# A minibinder against a fumarylacetoacetase-like domain

The target was a fumarylacetoacetase-like C-terminal domain-containing protein from leotiomyceta, possibly a single domain of it. Its binding site combined helices and loops bearing aromatic, aliphatic and polar side chains.

Target sequence: MEFERLVRFEANGTTHYGNLVSESDGAYTVQPLHGSVKSGFSPTGQNAVVTSKLLCPIAETPIIICVGVNYRQHAEEAGIKVPTYPVIFTKPADALHGPSEPVKVHPSAQSMLDYEGELVFVTSRDAKNLPEDFDLADYILGYTAGNDVSARNFQVPDASGGQYCYAKSFDQFAPIGPWLVSPALIPDPQKLEFVVRVNGEVRQKTGTNDMIWTVKQILRHLTRGTTLRAGTVVMTGTPNGVGYFSQRFLQDGDLVEVDVEGVAKLVHTVVYE

Starting binder, 77 residues: MEPIDPGLTLEEQMKELFRRFKEARRNGTFDPQARKQFQFLVWYLAHYGNDELLESFRRDSADDPELQEIFDKVLNF

A model of the two together, with the target as the first chain:
Amino acid sequence: MEFERLVRFEANGTTHYGNLVSESDGAYTVQPLHGSVKSGFSPTGQNAVVTSKLLCPIAETPIIICVGVNYRQHAEEAGIKVPTYPVIFTKPADALHGPSEPVKVHPSAQSMLDYEGELVFVTSRDAKNLPEDFDLADYILGYTAGNDVSARNFQVPDASGGQYCYAKSFDQFAPIGPWLVSPALIPDPQKLEFVVRVNGEVRQKTGTNDMIWTVKQILRHLTRGTTLRAGTVVMTGTPNGVGYFSQRFLQDGDLVEVDVEGVAKLVHTVVYE
Amino acid sequence: MEPIDPGLTLEEQMKELFRRFKEARRNGTFDPQARKQFQFLVWYLAHYGNDELLESFRRDSADDPELQEIFDKVLNF
């Protein structure tokens, strides 16, 4: 196991990967690592570093892939039909964002700004045509928390042609982190619980056992006839409780928390530009 | 706009949203933002195949030409 919790941090003007050793009183003790997502990670032999700020846990991603309508309770309560295959859309790489900076929102994207708390995984290697019985842990770099930020005013058909991507693809609309937890520590990603809070108020709560398509099923589907590159971010869907239906859109200054129990707690603010 | 009770089911929330859009039409507060929000609701129901609720909303607003235009635009797009 190359790491338990993969982090990125800044020291002496440069960014580094690390393995999280401990956290206490707003400080993180981190063992520096050599390597990259593609090369794998190994200890540098340097002393542990203390930092107060963690960055996005990966330096880059080739693409962010997202799954729509992936919770049974959501589909049942909305009276909607579950499609034969997962609903798939994407965000560009520049939507990727970390835990320590606010999500800054362009004026045009503010009027119906919404959250979607999600379990997130990052792939560890290139994959194509994965067989039904593949070992999931071989292809997962780590699990984390994420927010599939959505400007719903661009999701309406007049603005989108029925497509999801533009509404979800503004810079910083895929904050993830603060770290990736090794799959060795998460043997079953379908046995997790998570809660989303805005300004301390619970907005979403679910177990990942309610997912319609499991992490394994999603990854297999994504690789059918298609090469999925190492370092791909996959946001696995959101449950009931997005702001649109209760008329509780994200506002300037809001604090969003996506807390995936035993994995990661993403915390970020929203700032209207 | 006042939040909708998060204790309601999603279907109940959608019915309450629809009621509020009809009220906004009647009292002259159906502005461009309300229009986008109504369009989103219609799209959501159509896109995910809740035909029963969609048709109920169409029937309940049959006498409102502006709302019918939005239904037509979304459903024929």
């Amino acid at each position: 196991m190359e790491f338990e919790r993969l982090v990125r941090f800044e020291a002496n003007g440069t960014t580094h990967y690390g393995n999280l050793v401990s956290e206490s009183d707003g400080a993180y003790t981190v063992q520096p690592l050599h390597g990259s997502v593609k090369s794998g990670f190994s200890p540098t032999g340097q002393n542990a570093v203390v930092t107060s700020k963690l960055l996005c846990p990966i330096a880059e991603t080739p693409i962010i892939i997202c799954v729509g309508v992936n919770y049974r309770q959501h589909a049942e309560e909305a009276g909607i039909k579950v499609p034969t295959y997962p609903v798939i859309f994407t965000k560009p790489a520049d939507a990727l964002h970390g835990p320590s900076e606010p999500v800054k929102v362009h004026p045009s994207a503010q009027s119906m700004l919404d959250y979607e708390g999600e379990l997130v995984f990052v792939t560890s290697r290139d994959a194509k045509n994965l067989p039904e019985d593949f070992d999931l842990a071989d292809y997962i770099l780590g699990y984390t928390a994420g927010n599939d930020v959505s400007a719903r005013n661009f999701q309406v058909p007049d603005a989108s042609g029925g497509q999801y991507c533009y509404a979800k693809s503004f810079d910083q609309f895929a904050p993830i982190g603060p770290w990736l937890v090794s799959p060795a520590l998460i043997p079953d990603p379908q046995k997790l619980e998570f809660v989303v809070r805005v300004n301390g108020e619970v907005r979403q709560k679910t177990g990942t056992n309610d997912m319609i398509w499991t992490v394994k099923q999603i990854l297999r589907h994504l690789t059918r006839g298609t090469t999925l590159r190492a370092g791909t971010v996959v946001m696995t869907g959101t449950p009931n409780g997005v702001g649109y239906f209760s008329q509780r859109f994200l506002q300037d200054g809001d604090l969003v928390e996506v807390d995936v129990e035993g994995v990661a707690k993403l915390v970020h603010t929203v700032v209207y530009e | 706009m006042e939040p909708i009770d998060p204790g309601l089911t999603l279907e109940e929330q959608m019915k309450e949203l629809f009621r509020r859009f009809k009220e906004a039409r009647r009292n002259g507060t159906f502005d461009p933002q309300a229009r986008k929000q109504f369009q989103f609701l219609v799209w959501y129901l159509a896109h995910y195949g809740n035909d029963e609720l969609l048709e109920s909303f169409r029937r309940d607003s049959a006498d409102d030409p502006e709302l019918q235009e939005i239904f037509d635009k979304v459903l024929n797009f």

Nothing was measured in the lab: all structures were computed, and every outcome was judged from the predicted interface. Each mutant was made from the best binder so far, called the parent sequence, and only improvements were carried forward.

## The binder's C-terminal end

The first mutant had tryptophan in place of Val74, which rested on the target's Pro157. The mutation made for a worse predicted binder. Trp74 reached the target's Pro157 and Asp158, but the binder's Gln39 and Phe77 lost contacts nearby, suggesting that the large ring crowded its neighbours.

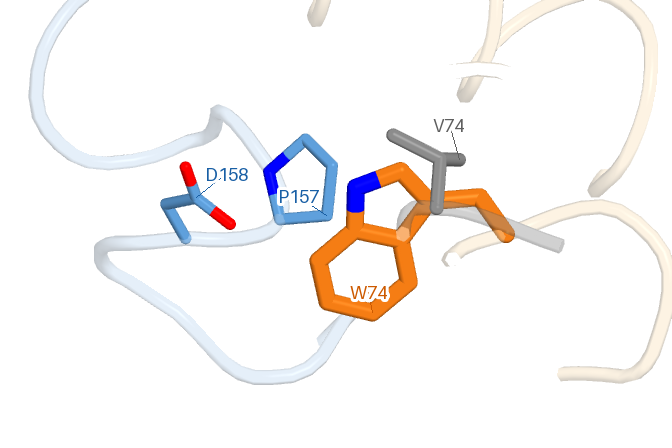
Tryptophan in place of Val74 beside Pro157 and Asp158, with the old side chain gray, the new one orange and target residues blue. Here and below, any dashes link polar atoms that lie close in one sampled model; some don't hold up in repeat predictions, and the text doesn't count them.

Next came tryptophan in place of Phe77, the terminal residue, which lay against the target's Pro157 and Gly161. In its presence, modelled binding appeared unaffected. Trp77 touched the same residues, so the larger ring apparently found little extra to cover.

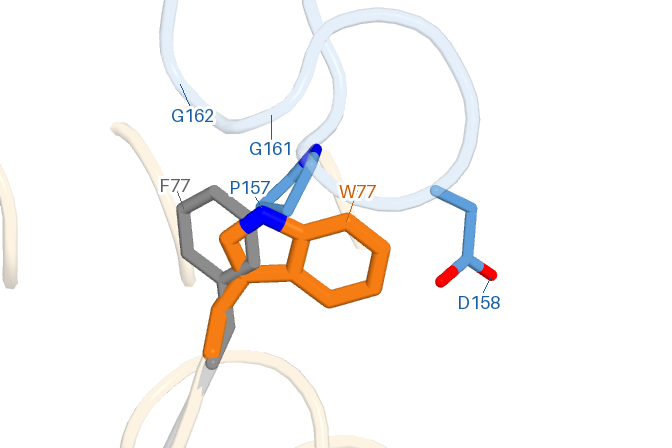
Tryptophan in place of Phe77, with the target's Pro157, Asp158, Gly161 and Gly162.

## Helix 1 and the loop after helix 2

Valine went in place of Leu10, which contacted the target's Glu77, Ala78 and Phe245 and hydrogen-bonded to Glu77 through its backbone. This mutant was predicted to bind more tightly and became the parent sequence. Val10 kept those interactions and added the target's His74, while the binder's Thr9 and Lys36 gained contacts and Leu17 and Gln39 lost some. The shorter side chain may have let helix 1 settle closer.

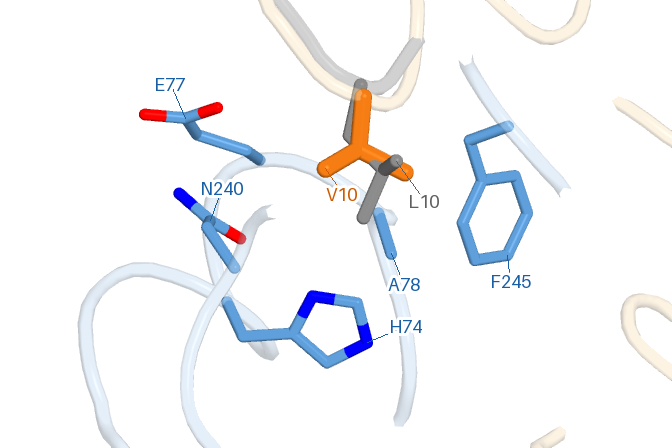
Valine in place of Leu10, among the target's His74, Glu77, Ala78, Asn240 and Phe245.

A double mutant had valine in place of Leu17, which touched the target's Tyr244 and Gln247, and alanine in place of Gly49, a loop residue that only grazed the target's Gly79 and Lys81. Together they made for a worse binder in the prediction. Ala49 leaned on Lys81, but Val17 no longer reached Tyr244, and the binder's Gln37 lost its hydrogen bond to Gln247. Either shorter reach or a stiffer loop could have been responsible.

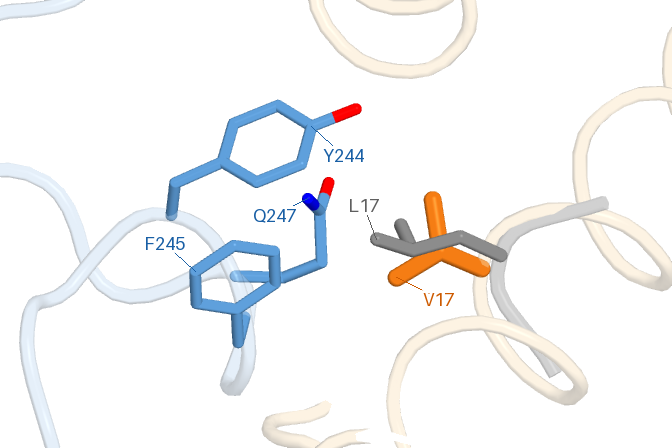
Valine in place of Leu17, near the target's Tyr244, Phe245 and Gln247.

## The middle of helix 2

Leucine was put in place of Phe40, whose ring sat among the target's Met112, Arg152, Gln155, Val156 and Tyr244. With leucine present, predicted binding appeared greatly diminished. Leu40 missed Met112, and the binder's Lys36 lost contacts nearby. This hollow probably suited a broad, flat ring better than a smaller, branched side chain.

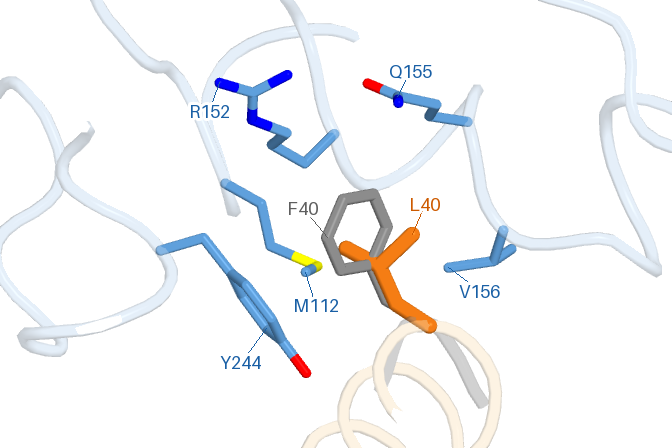
Leucine in place of Phe40, among the target's Met112, Arg152, Gln155, Val156 and Tyr244.

Another mutant had leucine in place of Gln39, which touched the target's Val156 and hydrogen-bonded to its Asp158. It was expected to bind about as tightly as the parent sequence. Leu39 kept only the Val156 contact, so the hydrogen bond seemed to be worth little, as is common where water competes.

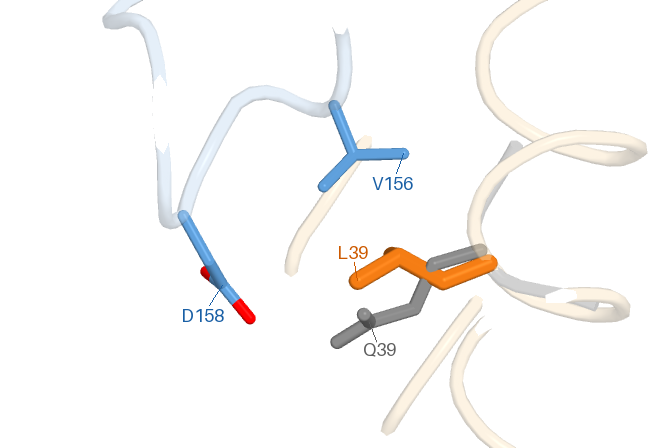
Leucine in place of Gln39, beside the target's Val156 and Asp158.

Phenylalanine went in place of Gln37, which lay against the target's Met112 and Phe249 and hydrogen-bonded to its Gln247 and, through the backbone, Tyr244. The computed result was a worse binder. Phe37 still touched these residues but could not hydrogen-bond to Gln247, and the binder's Lys36 lost its packing. Excess bulk and the missing amide were both plausible causes.

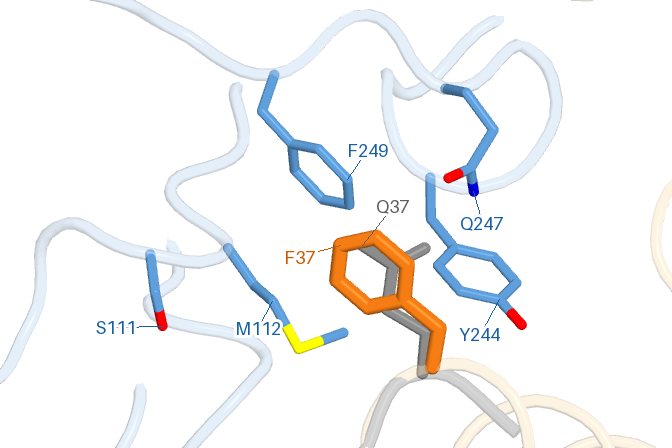
Phenylalanine in place of Gln37, with the target's Met112, Tyr244, Gln247 and Phe249.

## The N-terminal loop and helix 1

Serine in place of Ile4 was paired with isoleucine in place of Leu17. Ile4 had rested on the target's Ser246 and Gln247, sharing a backbone hydrogen bond with Ser246, while Leu17 had met the target's Tyr244 and Gln247. In the presence of both mutations, modelled binding appeared sharply diminished. Ser4 kept the backbone bond and added a hydrogen bond to the target's Phe245 backbone but left Gln247, and Ile17 exchanged Tyr244 for Phe245. The new polar bond perhaps failed to repay the lost packing, though neither mutation was tested alone.

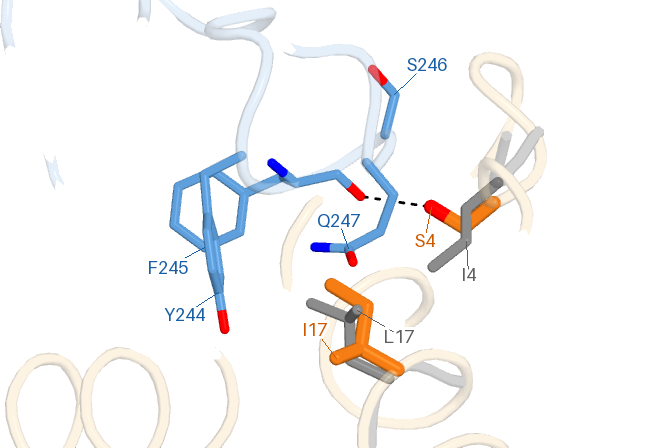
Serine in place of Ile4 and isoleucine in place of Leu17, along the target's Tyr244 to Gln247.

The next mutant had arginine in place of that same Ile4 and arginine in place of Gln13, which touched the target's Phe245. It was predicted to bind far less tightly than the parent sequence. Arg13 still met Phe245, but Arg4 made no lasting contact, and the binder's Pro3 and Pro6 came away from the target's Arg248. Added positive charge near Arg248, or the loss of a hydrophobic anchor, may have released the loop.

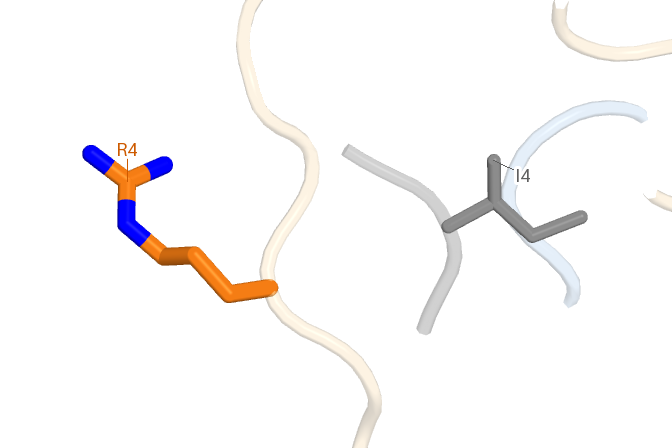
Arginine in place of Ile4, with the old binder laid onto the new pose and no target residue close enough to draw.

## Along helix 2 and at the C-terminus

Isoleucine went in place of Gln33, which hydrogen-bonded to the backbone of the target's Ser111. This made for an essentially unchanged binder in the prediction. Ile33 had no persistent contact with the target, suggesting that this peripheral bond was dispensable.

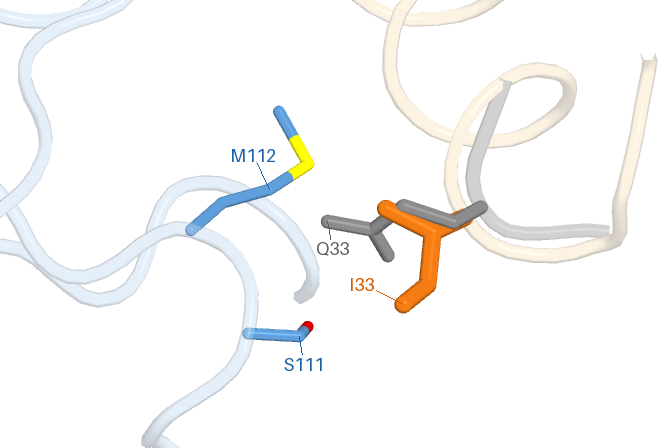
Isoleucine in place of Gln33, near the target's Ser111 and Met112.

Valine in place of Leu41, whose backbone hydrogen-bonded to the target's Tyr244, was combined with tryptophan in place of Phe77, which now touched the target's Pro157, Asp158 and Gly161. With both present, computed binding appeared greatly diminished. Val41 kept the bond and pressed against Tyr244, while Trp77 retained only Gly161. Tryptophan had been tolerated in the starting binder, so suspicion fell on valine, a poorer helix former than leucine, although a joint effect remained possible.

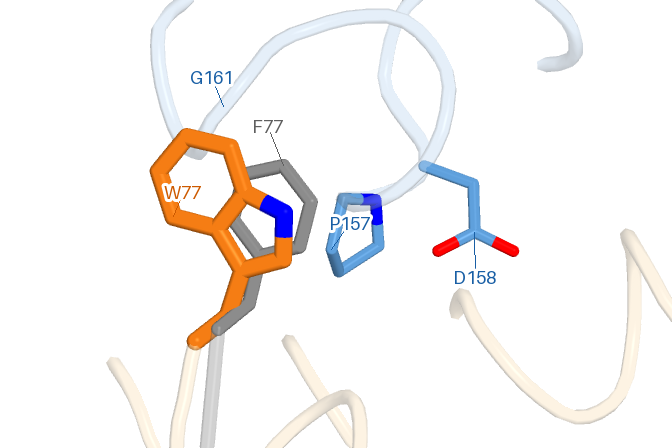
Tryptophan in place of Phe77, beside the target's Pro157, Asp158 and Gly161.

Glutamate was then put in place of Leu41, at the same backbone link to the target's Tyr244. This mutant was expected to bind far more weakly than the parent sequence. It could not be placed reliably on the target, leaving no contacts to interpret. A charge at a probably buried position may have disrupted the binder's core or the interface.

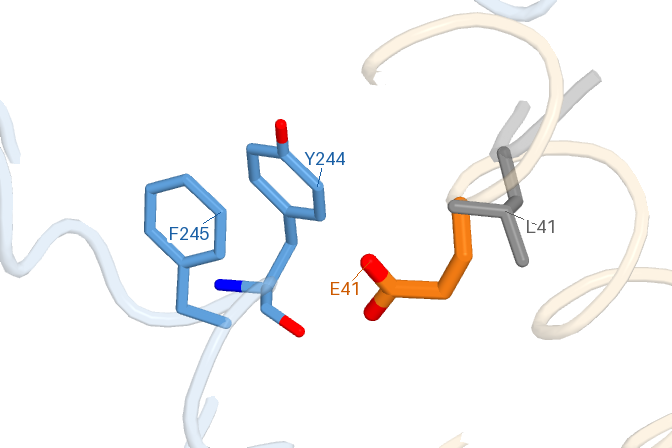
Glutamate in place of Leu41, with the target's Tyr244 and Phe245.

Arginine went in place of Tyr44, which hydrogen-bonded to the target's His74 and nestled against its Ala78, Ile80 and Phe245. The mutation made for a far worse predicted binder. No dependable binding arrangement emerged, and a flexible, charged side chain was presumably a poor match for this largely nonpolar patch.

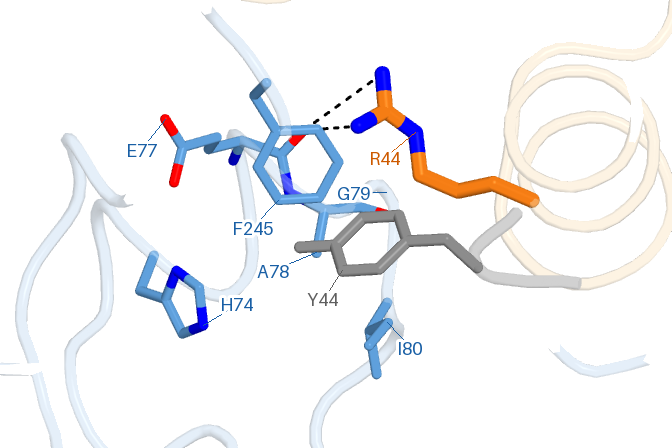
Arginine in place of Tyr44, with the target's His74, Ala78, Ile80 and Phe245.

Phenylalanine in place of Tyr44 removed only the hydroxyl that bonded to the target's His74. In its presence, modelled binding appeared unaffected. Phe44 still met the target's Ala78, Ile80 and Phe245. Taken with the arginine mutant, this suggested that the ring mattered more than the hydrogen bond.

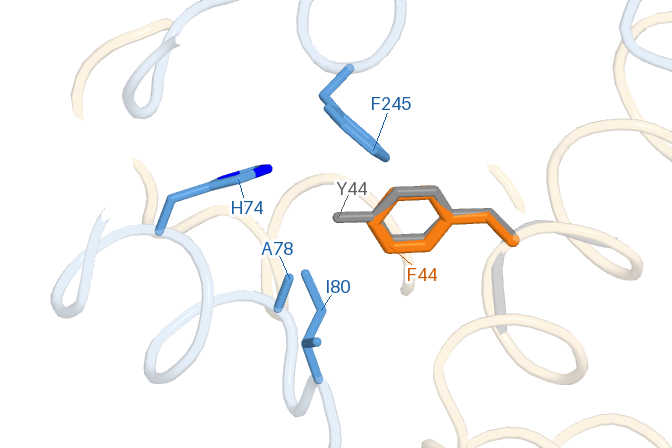
Phenylalanine in place of Tyr44, among the target's His74, Ala78, Ile80 and Phe245.

## The target-facing side of helix 2

Asparagine in place of Gln37 came with tyrosine in place of Phe40. On the target, Gln37 had engaged Met112, Tyr244, Gln247 and Phe249, and Phe40 had filled the hollow beside Arg152. The mutant was predicted to bind more tightly and became the parent sequence, with Val10 retained. Asn37 gave up Phe249 but added a side-chain hydrogen bond to Tyr244, while Tyr40 gave up Val156 and hydrogen-bonded to Arg152. Polar bonds added without sacrificing the ring may have helped, but neither mutation could be credited alone.

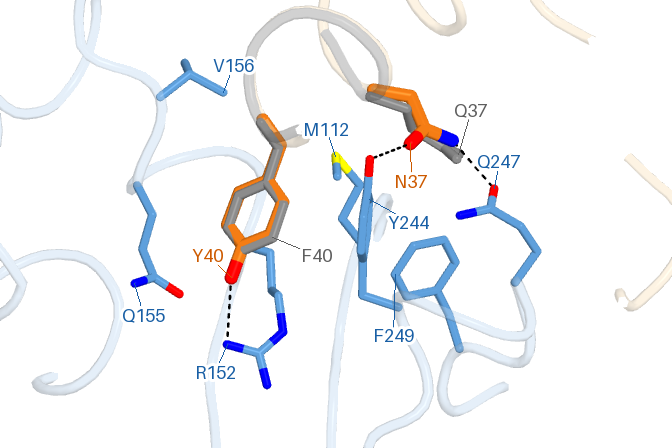
Tyrosine in place of Phe40 and asparagine in place of Gln37, with the target's Met112, Arg152, Tyr244 and Gln247.

Phenylalanine was then put in place of both Tyr40 and Tyr48. Tyr40 had bonded to the target's Arg152, and Tyr48 had touched the target's Val69 and Ile80 and bonded to its Tyr164 and Lys81. The pair made for a virtually unchanged predicted binder. The Arg152 and Tyr164 bonds disappeared, but most ring packing and the backbone bond to Lys81 remained. The hydroxyls therefore seemed dispensable, which hinted, without proof, that Asn37 lay behind the preceding gain.

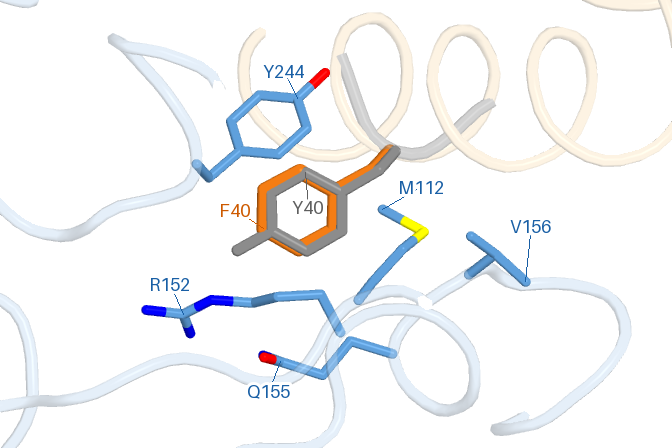
Phenylalanine in place of Tyr40, among the target's Met112, Arg152, Gln155, Val156 and Tyr244.

Threonine in place of Lys36, which touched the target's Asn153 and Val156, was paired with glutamate in place of Gln39, which met the target's Val156 and Asp158. With both present, computed binding appeared unaffected. Thr36 kept the same partners. Glu39 gained the target's Pro157 and a hydrogen bond to the Asp158 backbone, but its negative charge sat close to that aspartate's, so repulsion may have cancelled the benefit.

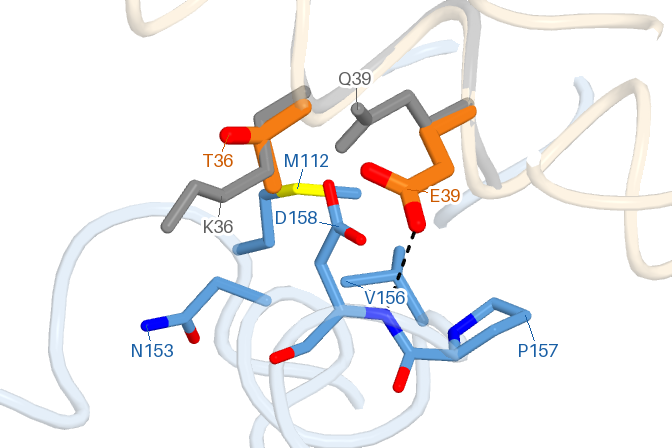
Glutamate in place of Gln39 and threonine in place of Lys36, with the target's Asn153, Val156, Pro157 and Asp158.

## The whole interface

The best design carried valine in place of Leu10, asparagine in place of Gln37 and tyrosine in place of Phe40. It was predicted to bind better than the starting binder, with a confidently modelled interface.

Final sequence: MEPIDPGLTVEEQMKELFRRFKEARRNGTFDPQARKNFQYLVWYLAHYGNDELLESFRRDSADDPELQEIFDKVLNF

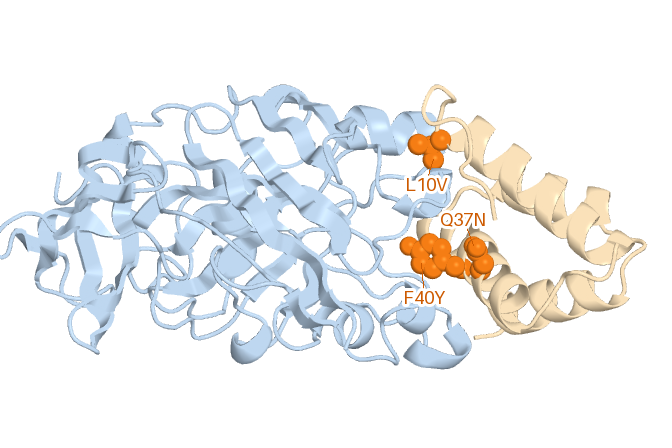
The final complex, with the target pale blue, the binder pale orange and side chains that differ from the start as orange spheres.

The predictions favored a binder anchored by aromatic rings on helix 2: position 40 beside the target's Met112, Arg152 and Tyr244, and position 44 against its Ala78, Ile80 and Phe245. Phenylalanine or tyrosine served at either. They also favored a compact valine at 10, facing the target's His74 and Ala78, and an amide at 37 within reach of its Tyr244 and Gln247. Keeping the binder's hydrophobic Ile4, Leu17 and Leu41 was favored too, although that evidence came mostly from double mutants. Binder positions 33, 36 and 39 tolerated the changes tried.

The changes to avoid, according to the predictions, were glutamate at binder position 41, arginine at 44, loss of the ring at 40, and bulky aromatics at 37 or 74. Polar or charged replacements for Ile4 also looked risky, probably because it helped hold the N-terminal loop against the target.